# Refining a nanobody against a bacterial VOC family protein

The surface covered by this nanobody, on a bacterial VOC family protein, combined a loop bearing tyrosine, phenylalanine and isoleucine with strands bearing two tryptophans. Charged and polar residues bordered this largely hydrophobic patch. All structures here were computed, and calculation rather than experiment decided whether a substitution strengthened binding, weakened it or left it unchanged.

Target sequence: MLGGAQPVAFLAITDVERAKAFYGDVLGLRLISDDPFALVFDLAGVSLRLQKLREFLPHSFTSLGWQVDDATAVIVALRARGVEFERYGFIEQDADGLWTAPGGTRVAWFKDPDGNLLSLTQHAAG

Starting nanobody: ELQLVESGGGLVQAGGSLTVSCAASGFTSGIPIIGWSRQAPGKERELVAMIINGVTISYADTVEGRFTISRDNAKNTLYLQMNSLKPEDTAMYYCVAEARIRGGSTSYNEKYWGQGTQVTVSG

Folding the sequences together gives this model.
Amino acid sequence: MLGGAQPVAFLAITDVERAKAFYGDVLGLRLISDDPFALVFDLAGVSLRLQKLREFLPHSFTSLGWQVDDATAVIVALRARGVEFERYGFIEQDADGLWTAPGGTRVAWFKDPDGNLLSLTQHAAG
Amino acid sequence: ELQLVESGGGLVQAGGSLTVSCAASGFTSGIPIIGWSRQAPGKERELVAMIINGVTISYADTVEGRFTISRDNAKNTLYLQMNSLKPEDTAMYYCVAEARIRGGSTSYNEKYWGQGTQVTVSG
Repeated sequence: MLGGAQPVAFLAITDVERAKAFYGDVLGLRLISDDPFALVFDLAGVSLRLQKLREFLPHSFTSLGWQVDDATAVIVALRARGVEFERYGFIEQDADGLWTAPGGTRVAWFKDPDGNLLSLTQHAAG
Repeated sequence: ELQLVESGGGLVQAGGSLTVSCAASGFTSGIPIIGWSRQAPGKERELVAMIINGVTISYADTVEGRFTISRDNAKNTLYLQMNSLKPEDTAMYYCVAEARIRGGSTSYNEKYWGQGTQVTVSG
């Protein structure tokens, strides 16, 4: 019965020091361990294992996302730390790169240094 | 070369159902946006359904609850299942995609459109 079990999340990386700088310094996650196979960060009580690979082709879909209360404030802070947010031509994104879906949910996308696609989601009130 | 080819359009009675398909070819990897746009006579194009970054699905308010977008990655084919069709759904339906283009020292996204398939809802 996995509904009560503690989950572990996984992503791939190819450069340990670059990933430490991004996930630790830029995103502000706490480093738990650095073993021969993975970096492990605390992801709000879930272990995030960044698997150390020699090479890696990132998936084209969102690999990990954060639900946030104020996406604009988070975007401003991350851009100040060098994060570039993805822009797309078929959707209308504001100056910060936020897309507002029908129903009011707001989403922005960015990548880690290995091209893993990440997202911020701010749900509509209610 | 990147190509989007629609099929499955036709004439259907109001209240009926129809599925249109889009075969995508020449795309190497990662299509951040793929979806359906329509253009009714005398109107501007309207985005009706999109898959954004593989996981986020968005529908126009006018079709939500009646239309379903899906994708078969093994066949590189996009589908739009249209149920409870209304005369107002009569339009040319275009497959659309945004794909990343690498040009020398820069990369950018570029929009692609199919030639369209006509859906006509009578009654």

Residues are numbered sequentially along each chain, not by an antibody scheme. At the start, the binder's CDR1 and CDR3 loops and nearby framework surrounded target Tyr88, Gly89, Phe90 and Ile91, while CDR2 lay against target Trp99 and Trp109. Both chains had a lysine at position 111.

## Round 1: Asn109 to Leu, Lys111 to Trp

The calculation strongly disfavored this CDR3 pair. Binder Asn109 had only grazed the target, but binder Lys111 had hydrogen-bonded to the backbone of target Gly89 and rested against Phe90. A bulky indole may have fitted poorly there, although the variant could not be placed reliably. The starting design was kept.

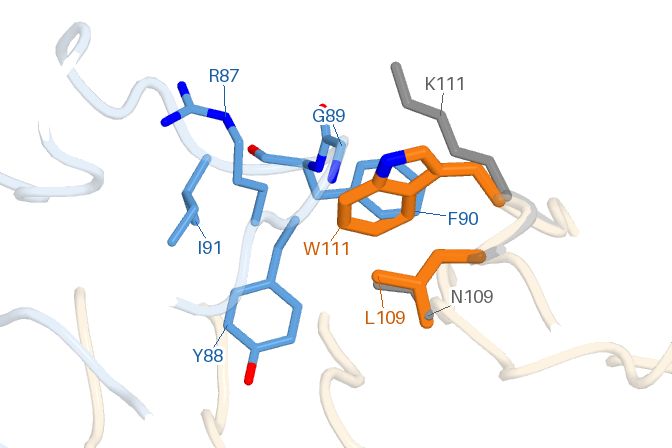
Lys111 to Trp and Asn109 to Leu, overlaid on the earlier pose near target residues Arg87 through Ile91, with old side chains gray, new ones orange and target residues blue. Throughout, dashed lines are the polar contacts of just the one model drawn; the description keeps to bonds found in a majority of the models.

## Round 2: Tyr108 to Arg, Lys111 to Asp

Predicted affinity fell, and both substitutions were dropped. Binder Tyr108, in CDR3, had made no lasting contact. Aspartate at binder 111 could not donate lysine's hydrogen bond to target Gly89, a plausible cost, but no dependable pose was available to confirm it.

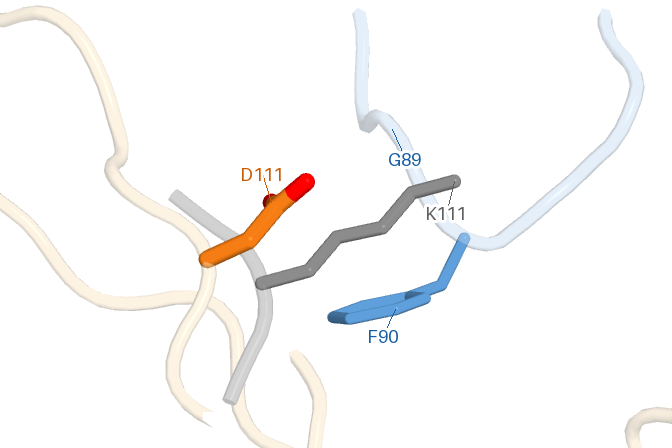
Lys111 to Asp beside target Gly89 and Phe90.

## Round 3: Asn53 to Leu, Thr56 to Ile, Tyr108 to Arg

This variant was predicted to bind more weakly and was set aside. In CDR2, Asn53 had formed a hydrogen bond to target Tyr88 and a main-chain one to Thr62, while binder Thr56 touched target Trp99. Losing the asparagine's polar amide may have mattered, but an uncertain pose left the cause open.

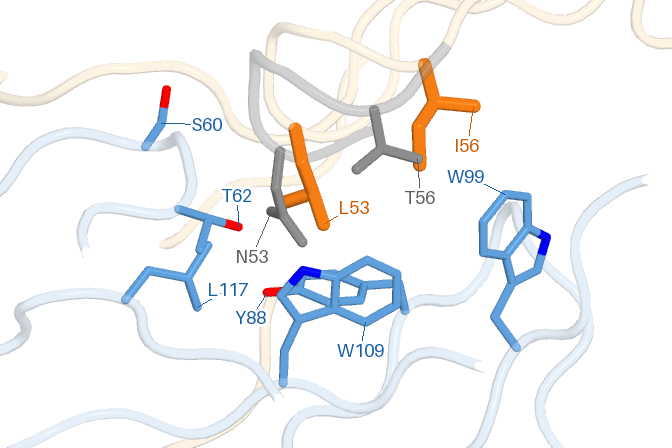
Asn53 to Leu and Thr56 to Ile among target Thr62, Tyr88, Trp99 and Trp109.

## Round 4: Gly54 to Pro, Tyr59 to Thr, Lys111 to Pro

Predicted affinity fell sharply, leaving the starting sequence as the best design so far. CDR2 residues Gly54 and Tyr59 had merely brushed the target. Proline removed the binder lysine's bond to target Gly89, and either proline could have strained its loop. The modelling produced no trustworthy placement.

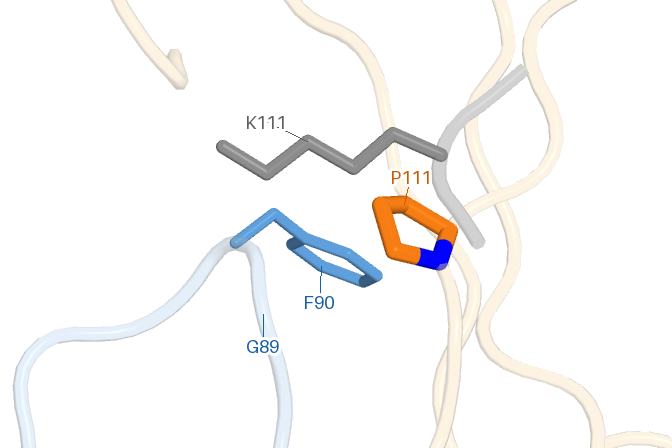
Lys111 to Pro next to target Gly89 and Phe90.

## Round 5: Arg100 to Glu

Predicted affinity rose with this charge reversal in CDR3. Binder Arg100 had formed a salt bridge with target Glu86, but also sat near the positive charge of target Lys111. Glutamate paired with that lysine instead, so the gain probably came from turning a repulsion into an attraction. Glu100 was carried forward.

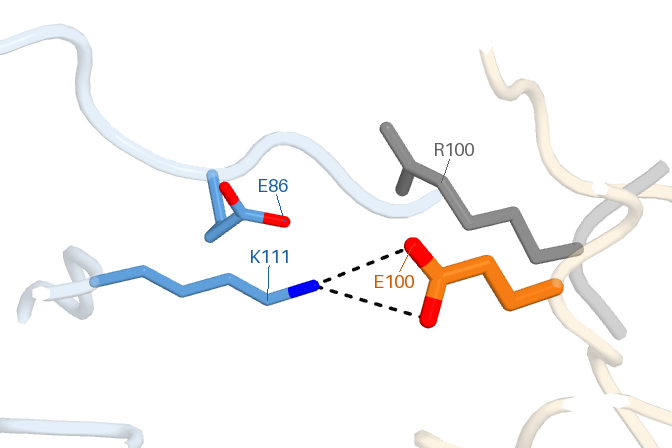
Arg100 to Glu with target Glu86 and Lys111.

## Round 6: Gly54 to Ser, Thr56 to Val, Lys111 to Asp

The calculation disfavored this set, and it was not kept. Binder Ser54 gained a hydrogen bond to target Ser60, and Val56 preserved the contact with target Trp99. However, binder Asp111 lost its hold on target Gly89, and binder Asn53 lost its main-chain bond to target Thr62. These losses apparently outweighed the new bond.

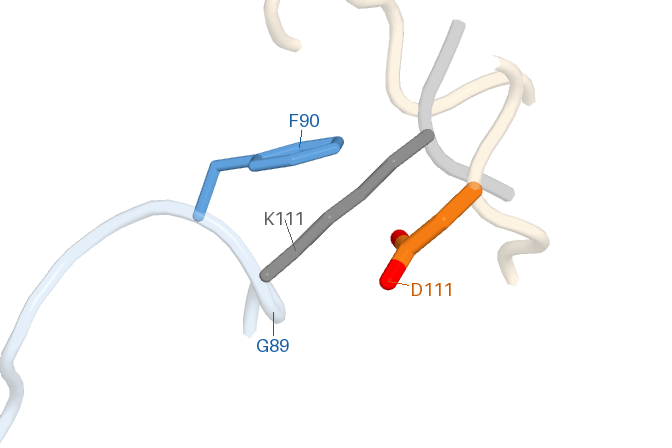
Lys111 to Asp near target Gly89 and Phe90.

## Round 7: Val55 to Glu, Thr106 to Arg, Asn109 to Tyr

The resulting nanobody was predicted to bind more tightly and became the best design so far. All three original side chains had made little or no contact. In CDR2, Glu55 now hydrogen-bonded to target Thr62, Trp109 and Ser119. In CDR3, Tyr109 lay against target Tyr88 and bonded to target Glu86 and Lys111, while Arg106 just reached target Glu84. Binder Ser107 also gained a bond to that lysine. Longer side chains seem to have bridged gaps at the rim, though their separate shares were unknown.

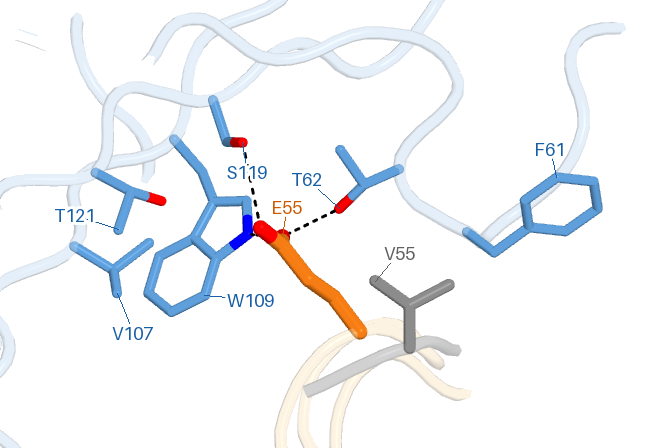
Val55 to Glu among target Phe61, Thr62, Trp109 and Ser119.

## Round 8: Asn53 to Asp, Tyr59 to Trp

Weaker binding was predicted, so neither substitution stayed. Binder Asp53 bonded to target Trp109 but gave up asparagine's bonds to target Thr62 and Tyr88. Nearby, binder Glu55 lost bonds to target Thr62 and Trp109, perhaps because the two carboxylates repelled each other. Binder Trp59, like the tyrosine, scarcely reached target Pro102.

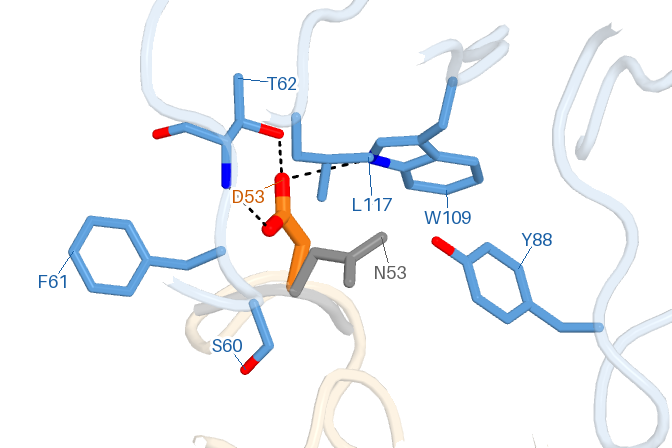
Asn53 to Asp with target Thr62, Tyr88, Trp109 and Leu117.

## Round 9: Glu98 to Ser, Lys111 to Gln

This CDR3 pair was favored by the calculation and carried forward. Binder Glu98 had bonded to the backbone of target Gly89 and Phe90, and binder Lys111 to that of Gly89. Both replacements bonded to the backbone of target Tyr88 instead and stayed against Phe90. Neutral polar groups may have suited this loop better, even though CDR2 lost some hydrogen bonding.

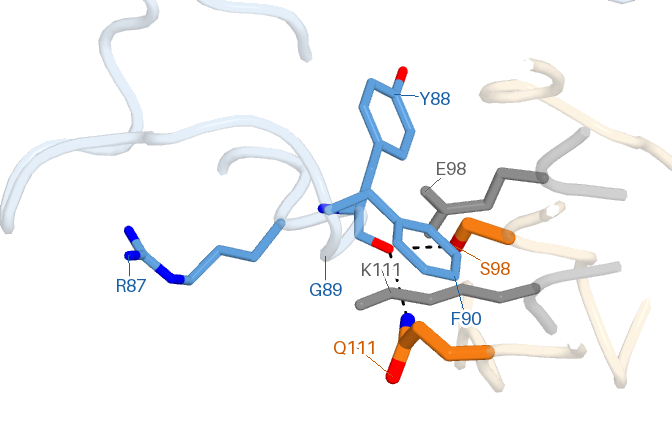
Glu98 to Ser and Lys111 to Gln along target Arg87, Tyr88, Gly89 and Phe90.

## Round 10: Gly30 to Asn, Ile33 to Phe, Thr56 to Ile

Tighter binding was predicted, and all three substitutions joined the best design so far. In CDR1, Phe33 kept isoleucine's contacts with target Phe90 and Ile91, though not Tyr88, while Asn30 only skimmed target Ser60. Binder Ile56 reached both target Trp99 and Trp109, where threonine had met only the first. Fuller hydrophobic packing was the likely benefit.

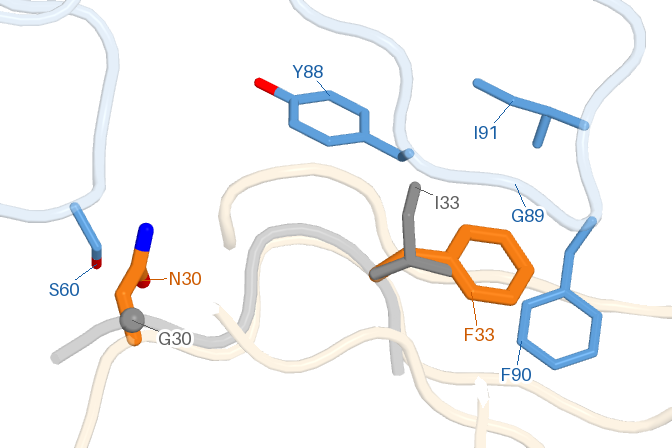
Ile33 to Phe and Gly30 to Asn with target Ser60, Tyr88, Phe90 and Ile91.

## Round 11: Asn30 to Ser, Ser98 to Glu, Glu100 to Arg

Predicted affinity dropped steeply, and the variant was discarded. Restoring binder Arg100 replaced the salt bridge to target Lys111 with two neighboring positive charges, which round 5 suggested was costly. Binder Glu98 also shifted a backbone bond from target Tyr88 to Gly89, while binder position 30 remained peripheral.

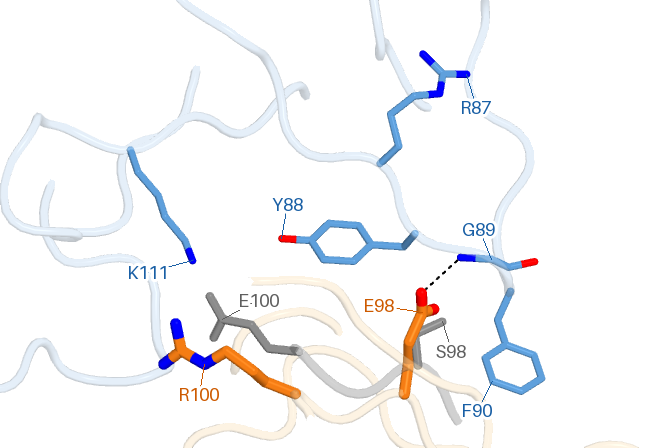
Ser98 to Glu and Glu100 to Arg near target Tyr88, Gly89, Phe90 and Lys111.

## Round 12: Phe33 to Ser, Ser107 to Thr

These substitutions were heavily disfavored by the calculation and left behind. Binder Ser33 found a hydrogen bond to the backbone of target Gly89, apparently a poor exchange for phenylalanine's packing against target Phe90 and Ile91. Binder Thr107 also failed to keep serine's bond to target Lys111.

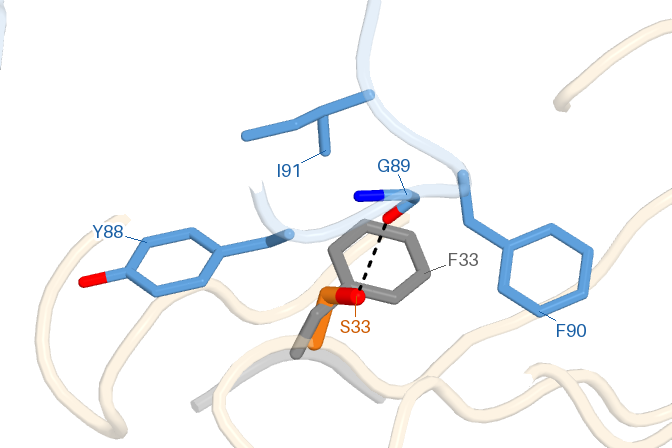
Phe33 to Ser beside target Tyr88, Gly89, Phe90 and Ile91.

## Round 13: Ile52 to Asn, Glu100 to Gln

This design was predicted to bind far more weakly and was not retained. Ile52, in CDR2, had nestled among target Tyr88, Ile91, Trp99 and Trp109, an unlikely home for a polar amide. Glutamine removed the charge that paired with target Lys111. Either could have hurt, but the new contacts could not be modelled with confidence.

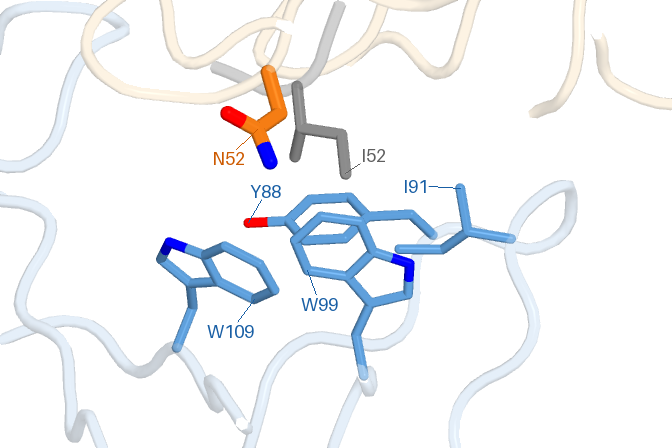
Ile52 to Asn among target Tyr88, Ile91, Trp99 and Trp109.

## Round 14: Val96 to Ile, Tyr109 to Asn, Tyr112 to Trp

A large fall in predicted affinity ruled out this CDR3 trio. Binder Ile96 still met target Phe90, and binder position 112 still hardly touched it. The clearest difference was at binder 109, where asparagine stayed against target Tyr88 but lost the bonds to target Glu86 and Lys111, probably for lack of reach.

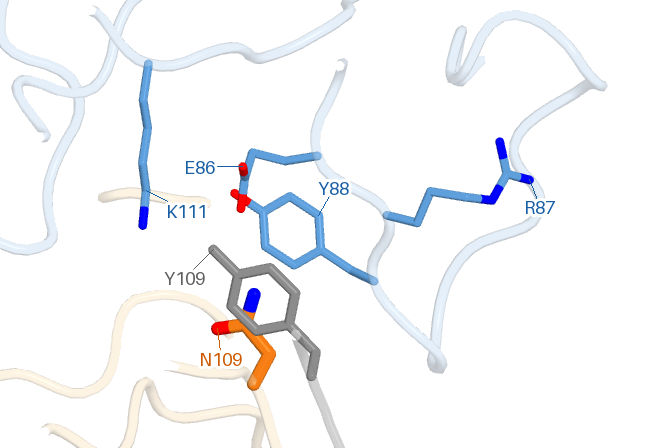
Tyr109 to Asn with target Glu86, Arg87, Tyr88 and Lys111.

## Round 15: Pro32 to Leu, Arg106 to Ser

Much weaker binding was predicted, and the best design so far stood. In that design, CDR1 Pro32 rested on target Tyr88, and binder Arg106 had settled into a salt bridge with target Glu84. Serine could not supply that charge, and leucine may have reshaped CDR1. With no reliable pose, both explanations remained tentative.

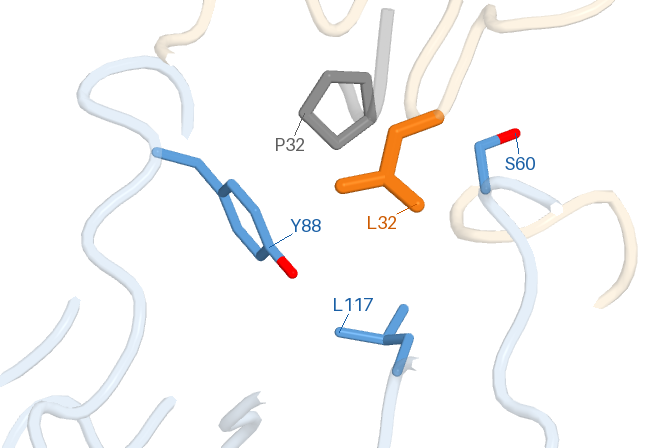
Pro32 to Leu near target Ser60, Tyr88 and Leu117.

## Round 16: Ser107 to Gln, Tyr109 to Trp

The calculation strongly disfavored these larger side chains, and neither was adopted. The new tryptophan kept a bond to target Glu86 and contact with Tyr88. Target Lys111, however, lost its hydrogen bonds to both substituted positions and its salt bridge with binder Glu100. That network seemed to depend on a close geometric fit.

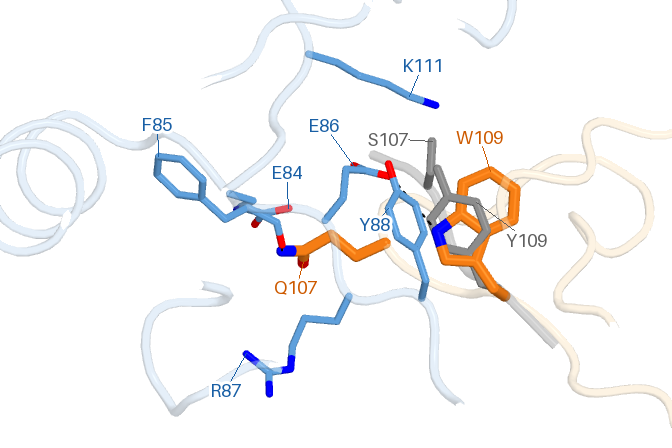
Tyr109 to Trp and Ser107 to Gln beside target Glu84, Glu86, Tyr88 and Lys111.

## Round 17: Ser98 to Glu, Ser105 to Lys, Tyr109 to Asn

Predicted affinity fell a long way, and the set was rejected. Binder Asn109 lost tyrosine's bonds to target Glu86 and Lys111 and most of its packing. Binder Glu98 bonded to the backbone of target Gly89 and Phe90 in place of Tyr88. In the same binder loop, Lys105 found no steady partner where serine had grazed target Pro113.

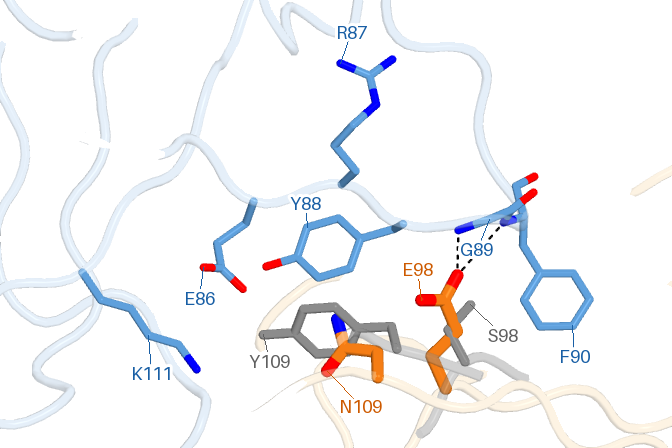
Ser98 to Glu and Tyr109 to Asn with target Glu86, Tyr88, Gly89, Phe90 and Lys111.

## The final design and what the target favored

The best design overall came from round 10 and was predicted to bind far more tightly than the start, with a confidently modelled interface. It carried Gly30 to Asn, Ile33 to Phe, Val55 to Glu, Thr56 to Ile, Glu98 to Ser, Arg100 to Glu, Thr106 to Arg, Asn109 to Tyr and Lys111 to Gln.

Final nanobody: ELQLVESGGGLVQAGGSLTVSCAASGFTSNIPFIGWSRQAPGKERELVAMIINGEIISYADTVEGRFTISRDNAKNTLYLQMNSLKPEDTAMYYCVASAEIRGGSRSYYEQYWGQGTQVTVSG

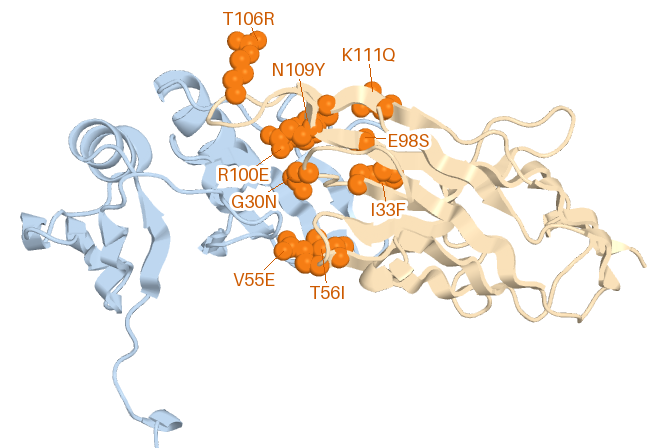
The final complex, with the target pale blue, the binder pale orange and side chains that differ from the start as orange spheres.

The predictions favored a hydrophobic center. Binder Pro32, Phe33, Met50, Val96 and Trp113 enclosed target Tyr88, Phe90 and Ile91, while binder Ile52 and Ile56 covered the two target tryptophans. Neutral polar side chains at binder positions 53, 98 and 111 supplied hydrogen bonds to target Tyr88.

At the rim, the predictions favored matched charges and sufficient reach: binder Glu55 for target Thr62, Arg106 for target Glu84, and Glu100, Ser107 and Tyr109 around target Lys111. Only Glu100 was tested alone, so the other preferences were inferred from combinations and contacts.

The disfavored designs suggested what to avoid in the binder: positive charge at 100, small polar residues at 33 or 52, leucine or aspartate at 53, aspartate, proline or tryptophan at 111, and replacements at 107 or 109 that break the network around the target's lysine.